# Designing a minibinder against the methyltransferase CheR

How does a small protein grip a surface that is oily in one place and charged in the next? Our target, the chemotaxis protein methyltransferase CheR from Gemmataceae, poses this problem. One of its helices runs from aspartates to valine and leucines, with a tyrosine and a tryptophan close by. A binder must cover the nonpolar groups without stranding the charges away from water.

Target sequence: MNVEAVPLRVMCVDDNQDAADSAAVLLELYGCEVAVCYDGPSALAEALRFSPDVCLIDFNMPGMSGCELAERLRQWRRSRPVFLIAVTANGTDAAREMTTTAGFDRHLVKPVDWSELSAILSDIEHALGRAEGVSKRVQRGH

Starting binder, 64 residues: SIEEKIEKFKEILVRLLRPKRDESGEEYIENVEIAFSGLAFFEELYGPEKVSKVAKEIIEELAQ

Modelled complex:
């Protein structure tokens, strides 16, 4: 089977719009396809349209929390693999237990350590059967 | 284009680094850690020379 040039589809959800937008631009420069949402309800609607491989979700959002969003996204996980990454200001063991119980696969503490995030994304690429670096592959210059 | 994305990145960082005032009138920068984390990753992608140019442009915009 040919190695496909299929970039990871990452959905960023954060009510701090500049935080979400900066993460999205950096992920696009990294080689991902990215969608940006600023609240839980818009993220649920966008997930249907965008079909993300990965959701990077701010844990502490007004209105629908990251936990509530993760719980609703879990319904869709049964029909397709979606990796849920929580981003939080709180790195305590209690906070990690809350994110695990809500169905998050990984937990990152703000500010996001991009080396840690890129390692998680590489693991997801392998889990999905995509070659590492395919999303960063330069177009052939022929 | 990559250049358009880099320009957008700079604009976002300018907003993140723009000082705000609390109720006592004292200046602070709310999102400084997010901005520097982003610059660190940008340096990883493009190297120290390119990040220095971008940082200089951000500082010049903030001083305006």
């Amino acid at each position: 089977m040919n190695v496909e040039a299929v970039p990871l589809r990452v959905m960023c959800v954060d009510d701090n719009q500049d935080a979400a937008d900066s993460a999205a631009v950096l992920l696009e420069l990294y080689g991902c396809e990215v969608a940006v949402c600023y609240d839980g309800p818009s993220a649920l609607a966008e997930a249907l349209r965008f079909s993300p491989d990965v959701c990077l979700i701010d844990f502490n959002m007004p209105g629908m929390s990251g936990c509530e969003l993760a719980e609703r996204l879990r319904q869709w996980r049964r029909s397709r693999p979606v990796f849920l990454i929580a981003v939080t200001a709180n790195g305590t063991d209690a906070a990690r237990e809350m994110t695990t119980t809500a169905g998050f696969d990984r937990h990152l503490v703000k500010p996001v350590d991009w080396s840690e995030l890129s390692a998680i994304l590489s693991d997801i690429e392998h889990a999905l059967g995509r070659a590492e670096g395919v999303s960063k592959r330069v177009q052939r210059g022929h | 284009s990559i250049e358009e994305k880099i320009e957008k990145f700079k604009e976002i960082l300018v907003r993140l680094l723009r000082p705000k005032r609390d109720e006592s009138g004292e200046e602070y920068i709310e999102n400084v850690e997010i901005a520097f984390s982003g610059l660190a990753f940008f340096e990883e992608l493009y190297g120290p020379e390119k990040v220095s140019k971008v940082a200089k442009e951000i500082i010049e915009e903030l001083a305006q």

Every structure and every change in binding described here comes from computation, unconfirmed by experiment. Each candidate mutates the binder and is compared with the working design, the best so far.

## R15F

Problem: Arg15, on the binder's first helix, lies against target Asp18 and forms a salt bridge with it. Can a phenyl ring take its place?

Solution: R15F is predicted to destabilize the complex strongly, and no reliable pose emerges. Phenylalanine offers a carboxylate neither charge nor hydrogen bonds, which probably explains the loss.

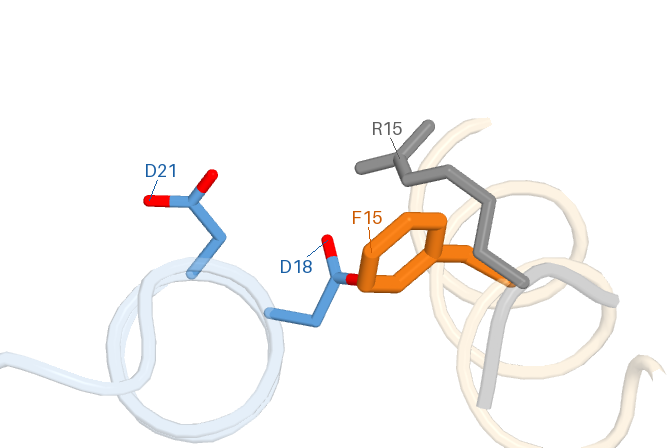
R15F overlaid on the earlier pose near Asp18 and Asp21, with the old side chain gray, the new one orange and target residues blue. Each close-up shows one of several predicted models, with close polar atoms joined by dashes; the discussion ignores those that don't recur across predictions.

## R15Y/L45F

Problem: Leu45, on the binder's second helix, rests on target Leu29 and Tyr30. What happens when both it and the Asp18 partner, Arg15, become aromatic?

Solution: The pair is predicted to be highly deleterious, leaving the binder's placement uncertain. The lost salt bridge is a suspect, but this candidate cannot separate the two mutations.

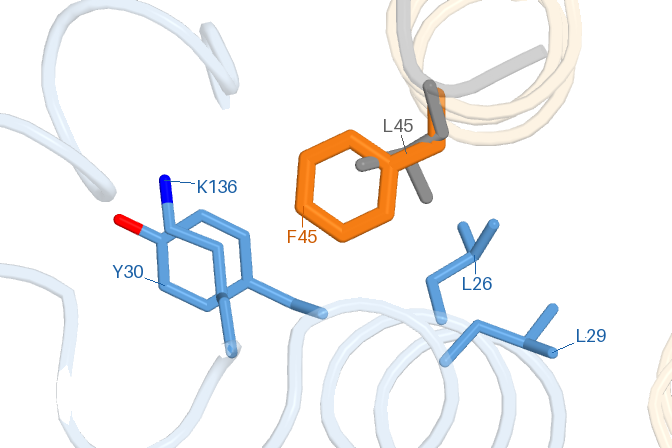
L45F overlaid on the earlier pose, with target Leu26, Leu29 and Tyr30.

## K5R

Problem: Binder Lys5 leans on target Glu28 and Leu29 from the first helix. Does arginine, with the same charge, serve equally well?

Solution: K5R is predicted to destabilize the complex, and the docking becomes doubtful. The broader guanidinium may fit less easily, though the contacts give no clear explanation.

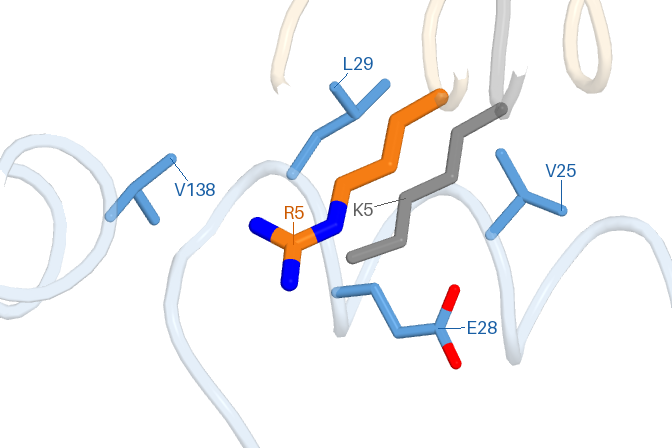
K5R beside target Val25, Glu28 and Leu29.

## L45A

Problem: What if binder Leu45, which covers target Leu29 and Tyr30, shrinks to alanine?

Solution: The mutation is predicted to be severely deleterious, with no dependable binding mode. A lone methyl group probably cannot reach the nonpolar surface that leucine shields.

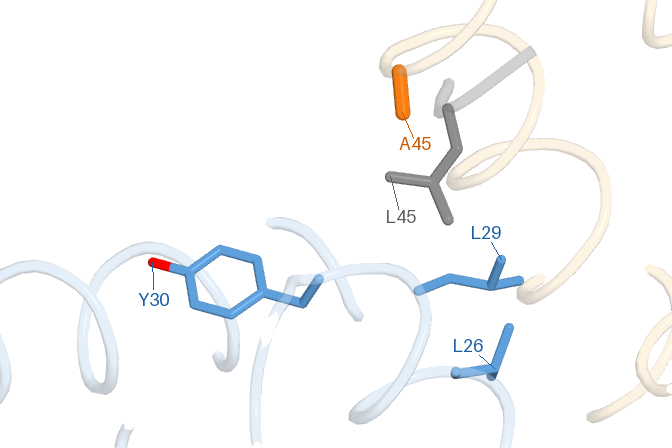
L45A facing target Leu26, Leu29 and Tyr30.

## F41Y

Problem: Phe41, on the binder's second helix, nestles among target Leu26, Tyr30 and Trp114. How does an added hydroxyl fare there?

Solution: F41Y is predicted to destabilize the complex, whose arrangement is no longer well defined. The hydroxyl may crowd this hydrophobic cluster or give up water without finding a partner.

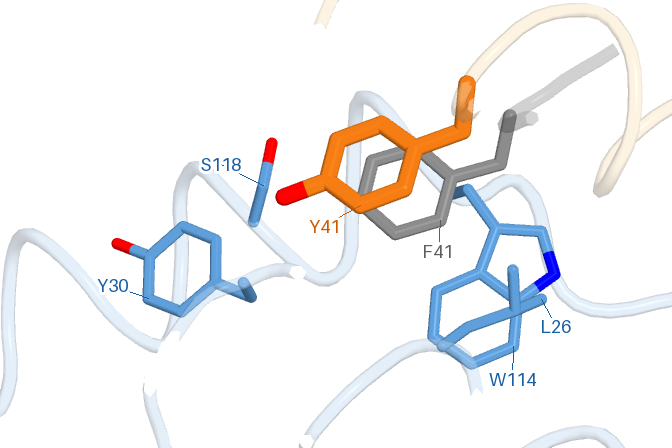
F41Y among target Leu26, Tyr30 and Trp114.

## L16Y

Problem: Leu16, on the binder's first helix, touches target Asp18. Would tyrosine, which can donate a hydrogen bond, suit that neighbor?

Solution: A large destabilization is predicted, and the binder finds no convincing position. The ring may be too bulky here, whatever its hydroxyl could offer.

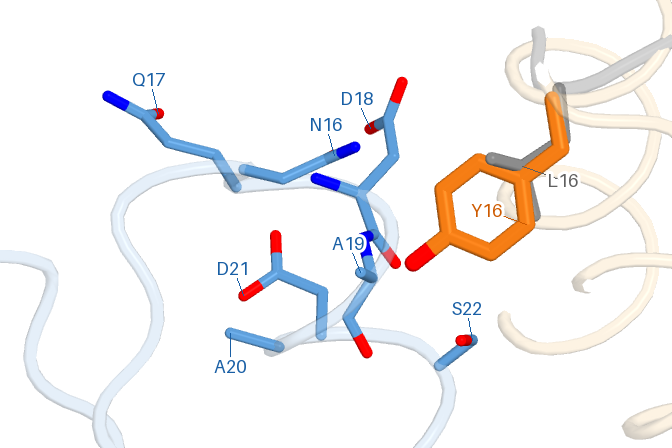
L16Y overlaid on the earlier pose, near target Asn16, Asp18 and Ala19.

## F41L

Problem: Can leucine take over the contacts of binder Phe41 with target Leu26, Tyr30 and Trp114?

Solution: F41L is predicted to be strongly deleterious, and no trustworthy pose results. Hydrophobicity alone seems insufficient. Taken with F41Y, this suggests a preference for a broad, flat, wholly nonpolar ring.

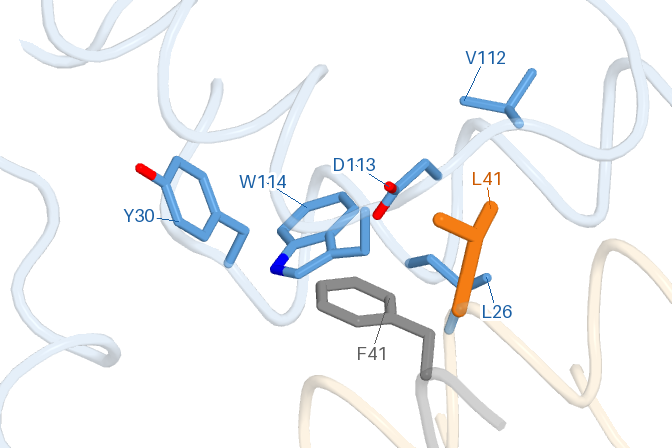
F41L with target Leu26, Tyr30 and Trp114.

## R15Y

Problem: With Leu45 left intact, can tyrosine replace binder Arg15 opposite target Asp18?

Solution: On its own, R15Y is predicted to destabilize the complex greatly, leaving the pose unresolved. A neutral hydroxyl is apparently a poor substitute for a positive charge. This mutation could account for the R15Y/L45F result, so the effect of L45F remains unknown.

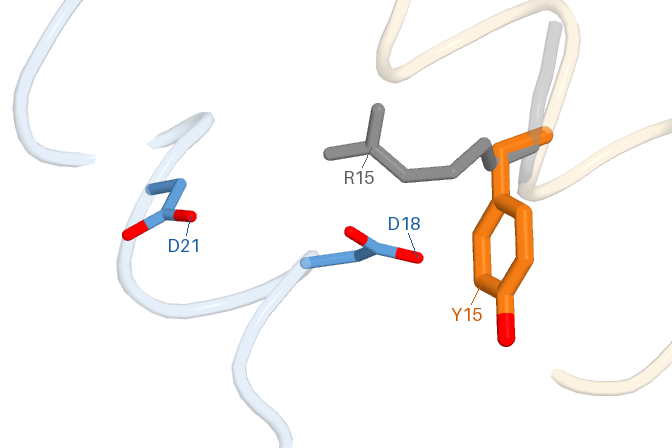
R15Y overlaid on the earlier pose, opposite target Asp18 and Asp21.

## R15E/F41K

Problem: Binder Arg15 pairs with target Asp18, while Phe41 meets Leu26, Tyr30 and Trp114. What follows from reversing the first residue's charge and giving the second a charge?

Solution: The combination is predicted to be very deleterious, with no credible docking. Glutamate probably repels Asp18, and lysine would be costly to bury. Either could be responsible.

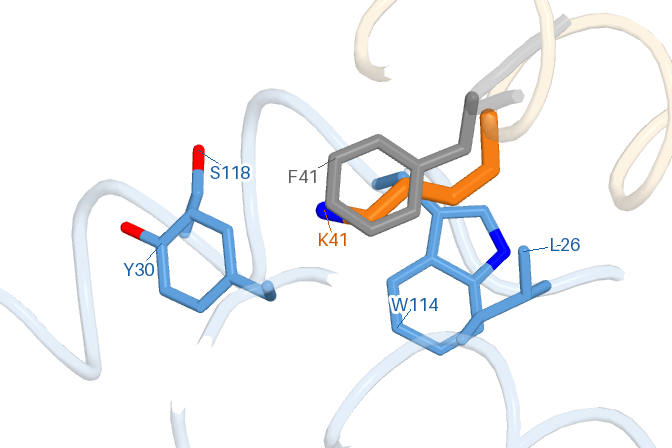
F41K overlaid on the earlier pose, amid target Leu26, Tyr30 and Trp114.

## R15L/Y46E

Problem: Binder Tyr46 lies on target Leu29 from the second helix. What if it turns acidic while Arg15, the partner of Asp18, turns aliphatic?

Solution: These mutations are predicted to destabilize the complex sharply, and its geometry is uncertain. Both look mismatched, setting a hydrocarbon by a charge and a charge by a hydrocarbon, but their shares are unknown.

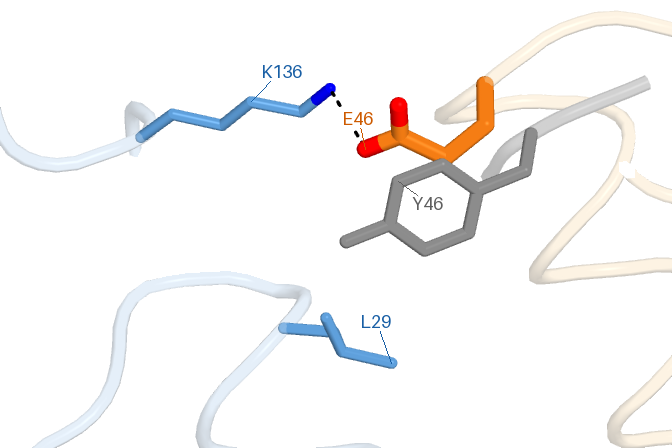
Y46E near target Leu29 and Lys136.

## I6E

Problem: Ile6, on the binder's first helix, only grazes target Leu29. What does a glutamate do here?

Solution: I6E is predicted to be roughly neutral, so the working design stands. Glu6 makes no lasting target contact, and the binder shifts. Its Lys8 leaves target Val25 for a salt bridge with Glu28, Phe9 reaches Leu29, Ile12 reaches Val25, and Phe42 loses Leu29. These gains and losses may cancel.

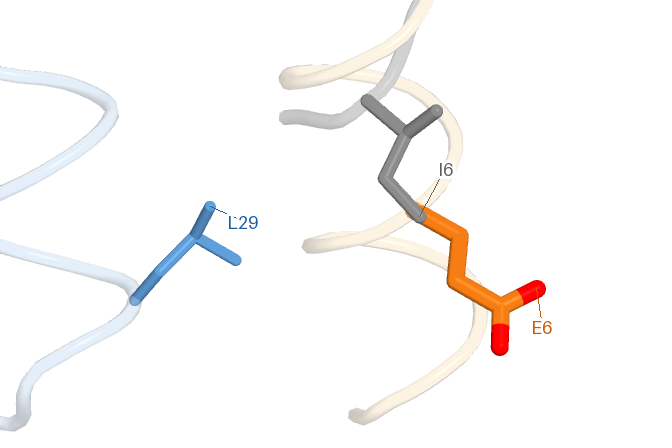
I6E beside target Leu29.

## I2L/L45W

Problem: Binder Ile2 brushes target Leu29, and Leu45 sits on Leu29 and Tyr30. How does a leucine at the first position fare with a tryptophan at the second?

Solution: The prediction is a heavy destabilization, without a settled pose. The large indole may overfill the space at position 45, although a contribution from I2L cannot be excluded.

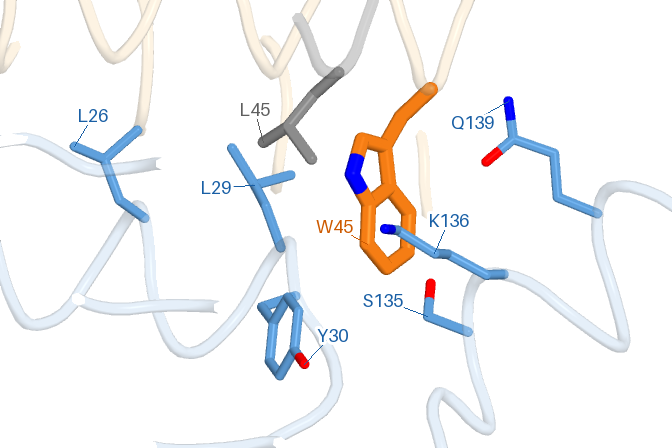
L45W with target Leu26, Leu29 and Tyr30.

## F42M

Problem: Phe42, on the binder's second helix, presses against target Leu29. Can flexible methionine do that job?

Solution: F42M is predicted to be deleterious. Met42 only skims Leu29, and it may pay for its flexibility without gaining enough packing in return.

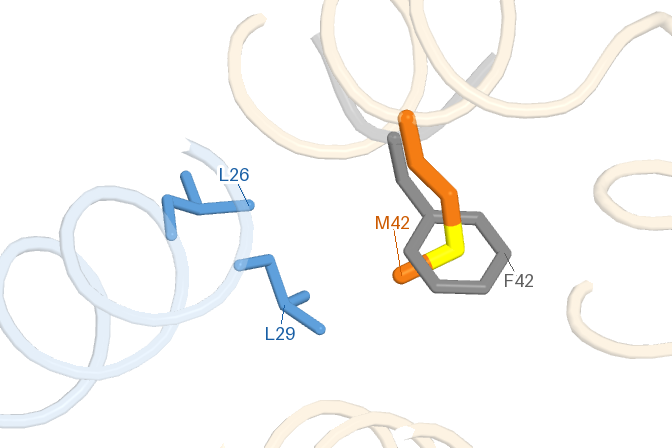
F42M near target Leu26 and Leu29.

## F9Y

Problem: Phe9, on the binder's first helix, sits against target Leu26. What does a hydroxyl do on this ring?

Solution: F9Y is predicted to stabilize the complex strongly and becomes the working design. Tyr9 covers target Val25 as well as Leu26. Binder Ile12 also gains Val25, and Arg15 adds a salt bridge to Asp21, while Ser37 loses its hydrogen bond to target Trp114. No hydrogen bond from the new hydroxyl to the target appears, so the benefit may come from better seating of the first helix.

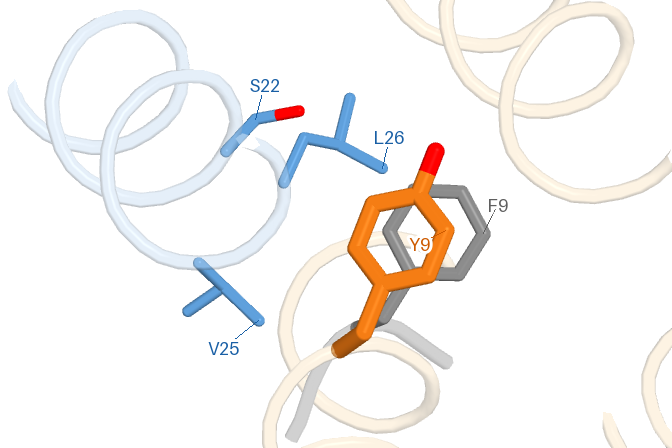
F9Y beside target Ser22, Val25 and Leu26.

## R15Q/F41M

Problem: Binder Arg15 now bridges to both target Asp18 and Asp21, and Phe41 still meets Leu26, Tyr30 and Trp114. Can glutamine and methionine fill these roles?

Solution: Together they are predicted to destabilize the complex. Gln15 has only a faint contact with Asp18, and Met41 keeps Tyr30 and Trp114 but loses Leu26. Elsewhere, binder Lys20 pairs with Asp18, Ile6 gains Leu29 and Tyr9 gains Ser22. These additions apparently fall short of replacing what is lost.

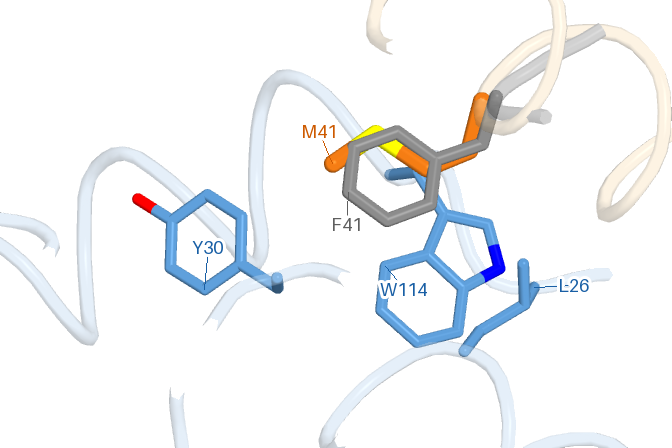
F41M among target Leu26, Tyr30 and Trp114.

## R15L

Problem: With Tyr9 in place, can leucine stand in for binder Arg15 at target Asp18 and Asp21?

Solution: R15L is predicted to be highly deleterious, and the binder cannot be placed with confidence. Leucine mimics arginine's nonpolar stem but lacks its charged tip, which seems to be the part that matters.

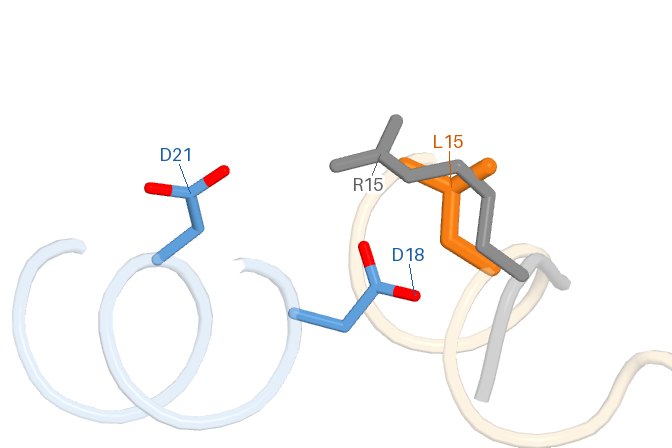
R15L overlaid on the earlier pose, facing target Asp18 and Asp21.

## K8E/R15Q

Problem: On the binder's first helix, Lys8 lies across target Val25 and Arg15 engages Asp18 and Asp21. What if one becomes negative and the other neutral?

Solution: A severe destabilization is predicted, with no clear binding mode. The helix gives up two positive charges and gains a negative one opposite an acidic surface. That is a plausible cause, though neither mutation is tested alone.

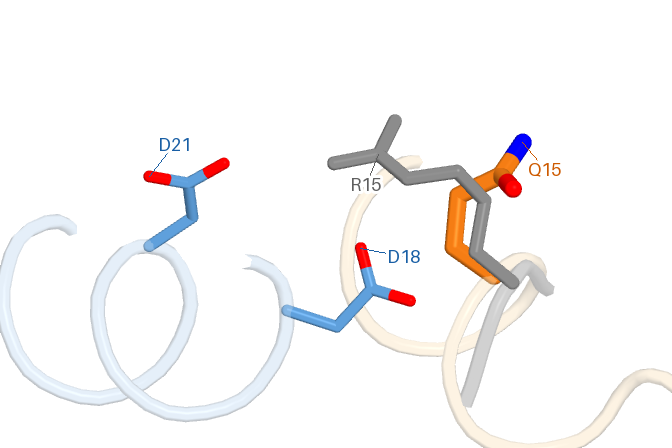
R15Q overlaid on the earlier pose, near target Asp18 and Asp21.

## G38D

Problem: Gly38, on the binder's second helix, lightly touches target Leu26 and Trp114. How does an aspartate fit here?

Solution: G38D is predicted to destabilize the complex greatly, and the pose becomes unreliable. Glycine probably allows a close approach, whereas aspartate pushes both bulk and charge toward hydrophobic residues.

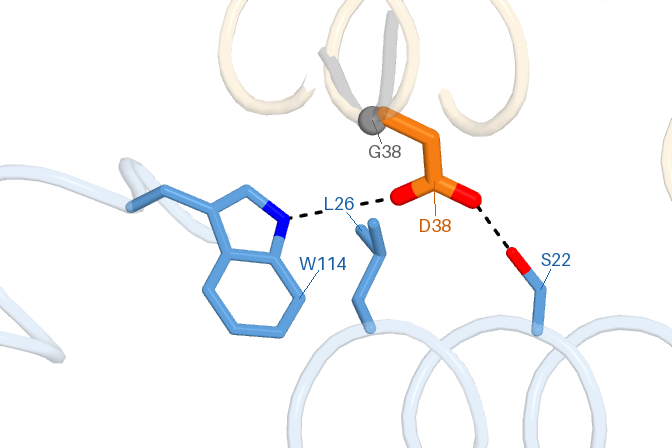
G38D with target Ser22, Leu26 and Trp114.

## V14A/F42L

Problem: Val14, on the binder's first helix, has no persistent target contact, while Phe42 rests on target Leu29. What happens when both get smaller?

Solution: The pair is predicted to be beneficial and joins F9Y in the working design. Ala14 likewise has no steady contact, and Leu42 just reaches target Leu26 and Leu29. Binder Ile6 gains Leu29, Tyr9 gains Ser22 and Ile12 gains Asp18, while Ile12 loses Val25 and Arg15 loses Asp21.

Alanine favors helices, and leucine may let the binder settle differently. F42M also loosens the Leu29 contact yet is predicted to be deleterious, so merely shrinking position 42 is no explanation. Neither mutation can be credited alone.

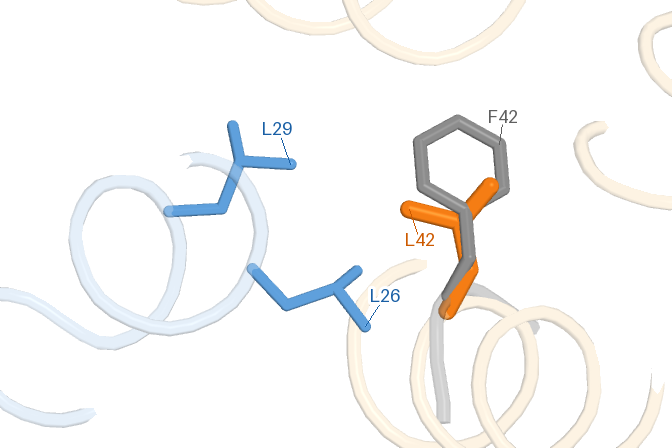
F42L next to target Leu26 and Leu29.

## What this target wants from a binder

The best design overall is F9Y/V14A/F42L, predicted to form a far more stable complex than the starting binder, with a confidently modelled interface.

Final sequence: SIEEKIEKYKEILARLLRPKRDESGEEYIENVEIAFSGLAFLEELYGPEKVSKVAKEIIEELAQ

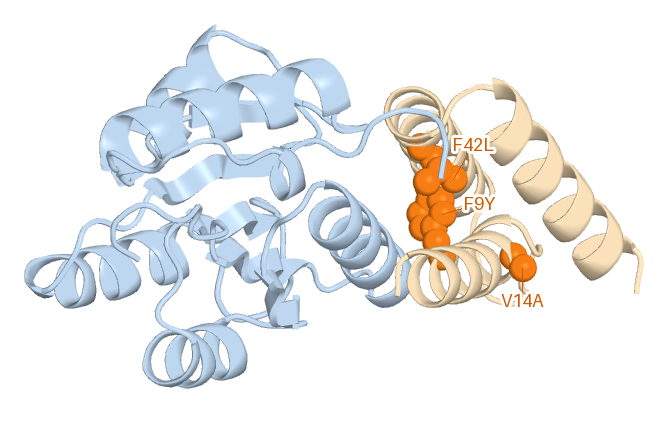
The final complex, with the target pale blue, the binder pale orange and side chains that differ from the start as orange spheres.

The predictions favor a positive charge at the acidic end of the site. Binder Arg15 pairs with target Asp18, and every candidate that replaces it ranks lower. Leu16 and Ile12 pack alongside.

Over the nonpolar stretch, they favor closely fitted side chains: Tyr9 across target Ser22, Val25 and Leu26, Phe41 among Leu26, Tyr30 and Trp114, and Leu45 on Leu29. Binder Lys5, Ile6 and Tyr46 also surround Leu29, while Lys8 covers Val25. Leu42 is supported only together with Ala14.

Polar contacts complete the model, although no candidate mutates the residues involved. Binder Glu30 pairs with target Lys110, Asn31 hydrogen bonds to Asn16, and Ser37 to the backbone of Val112.

The predictions argue against removing the charge at position 15, enlarging Leu16, replacing Phe41, trimming Leu45 to alanine or putting aspartate at position 38. Even conservative swaps need checking, since the same added hydroxyl is predicted to be beneficial at position 9 and deleterious at position 41.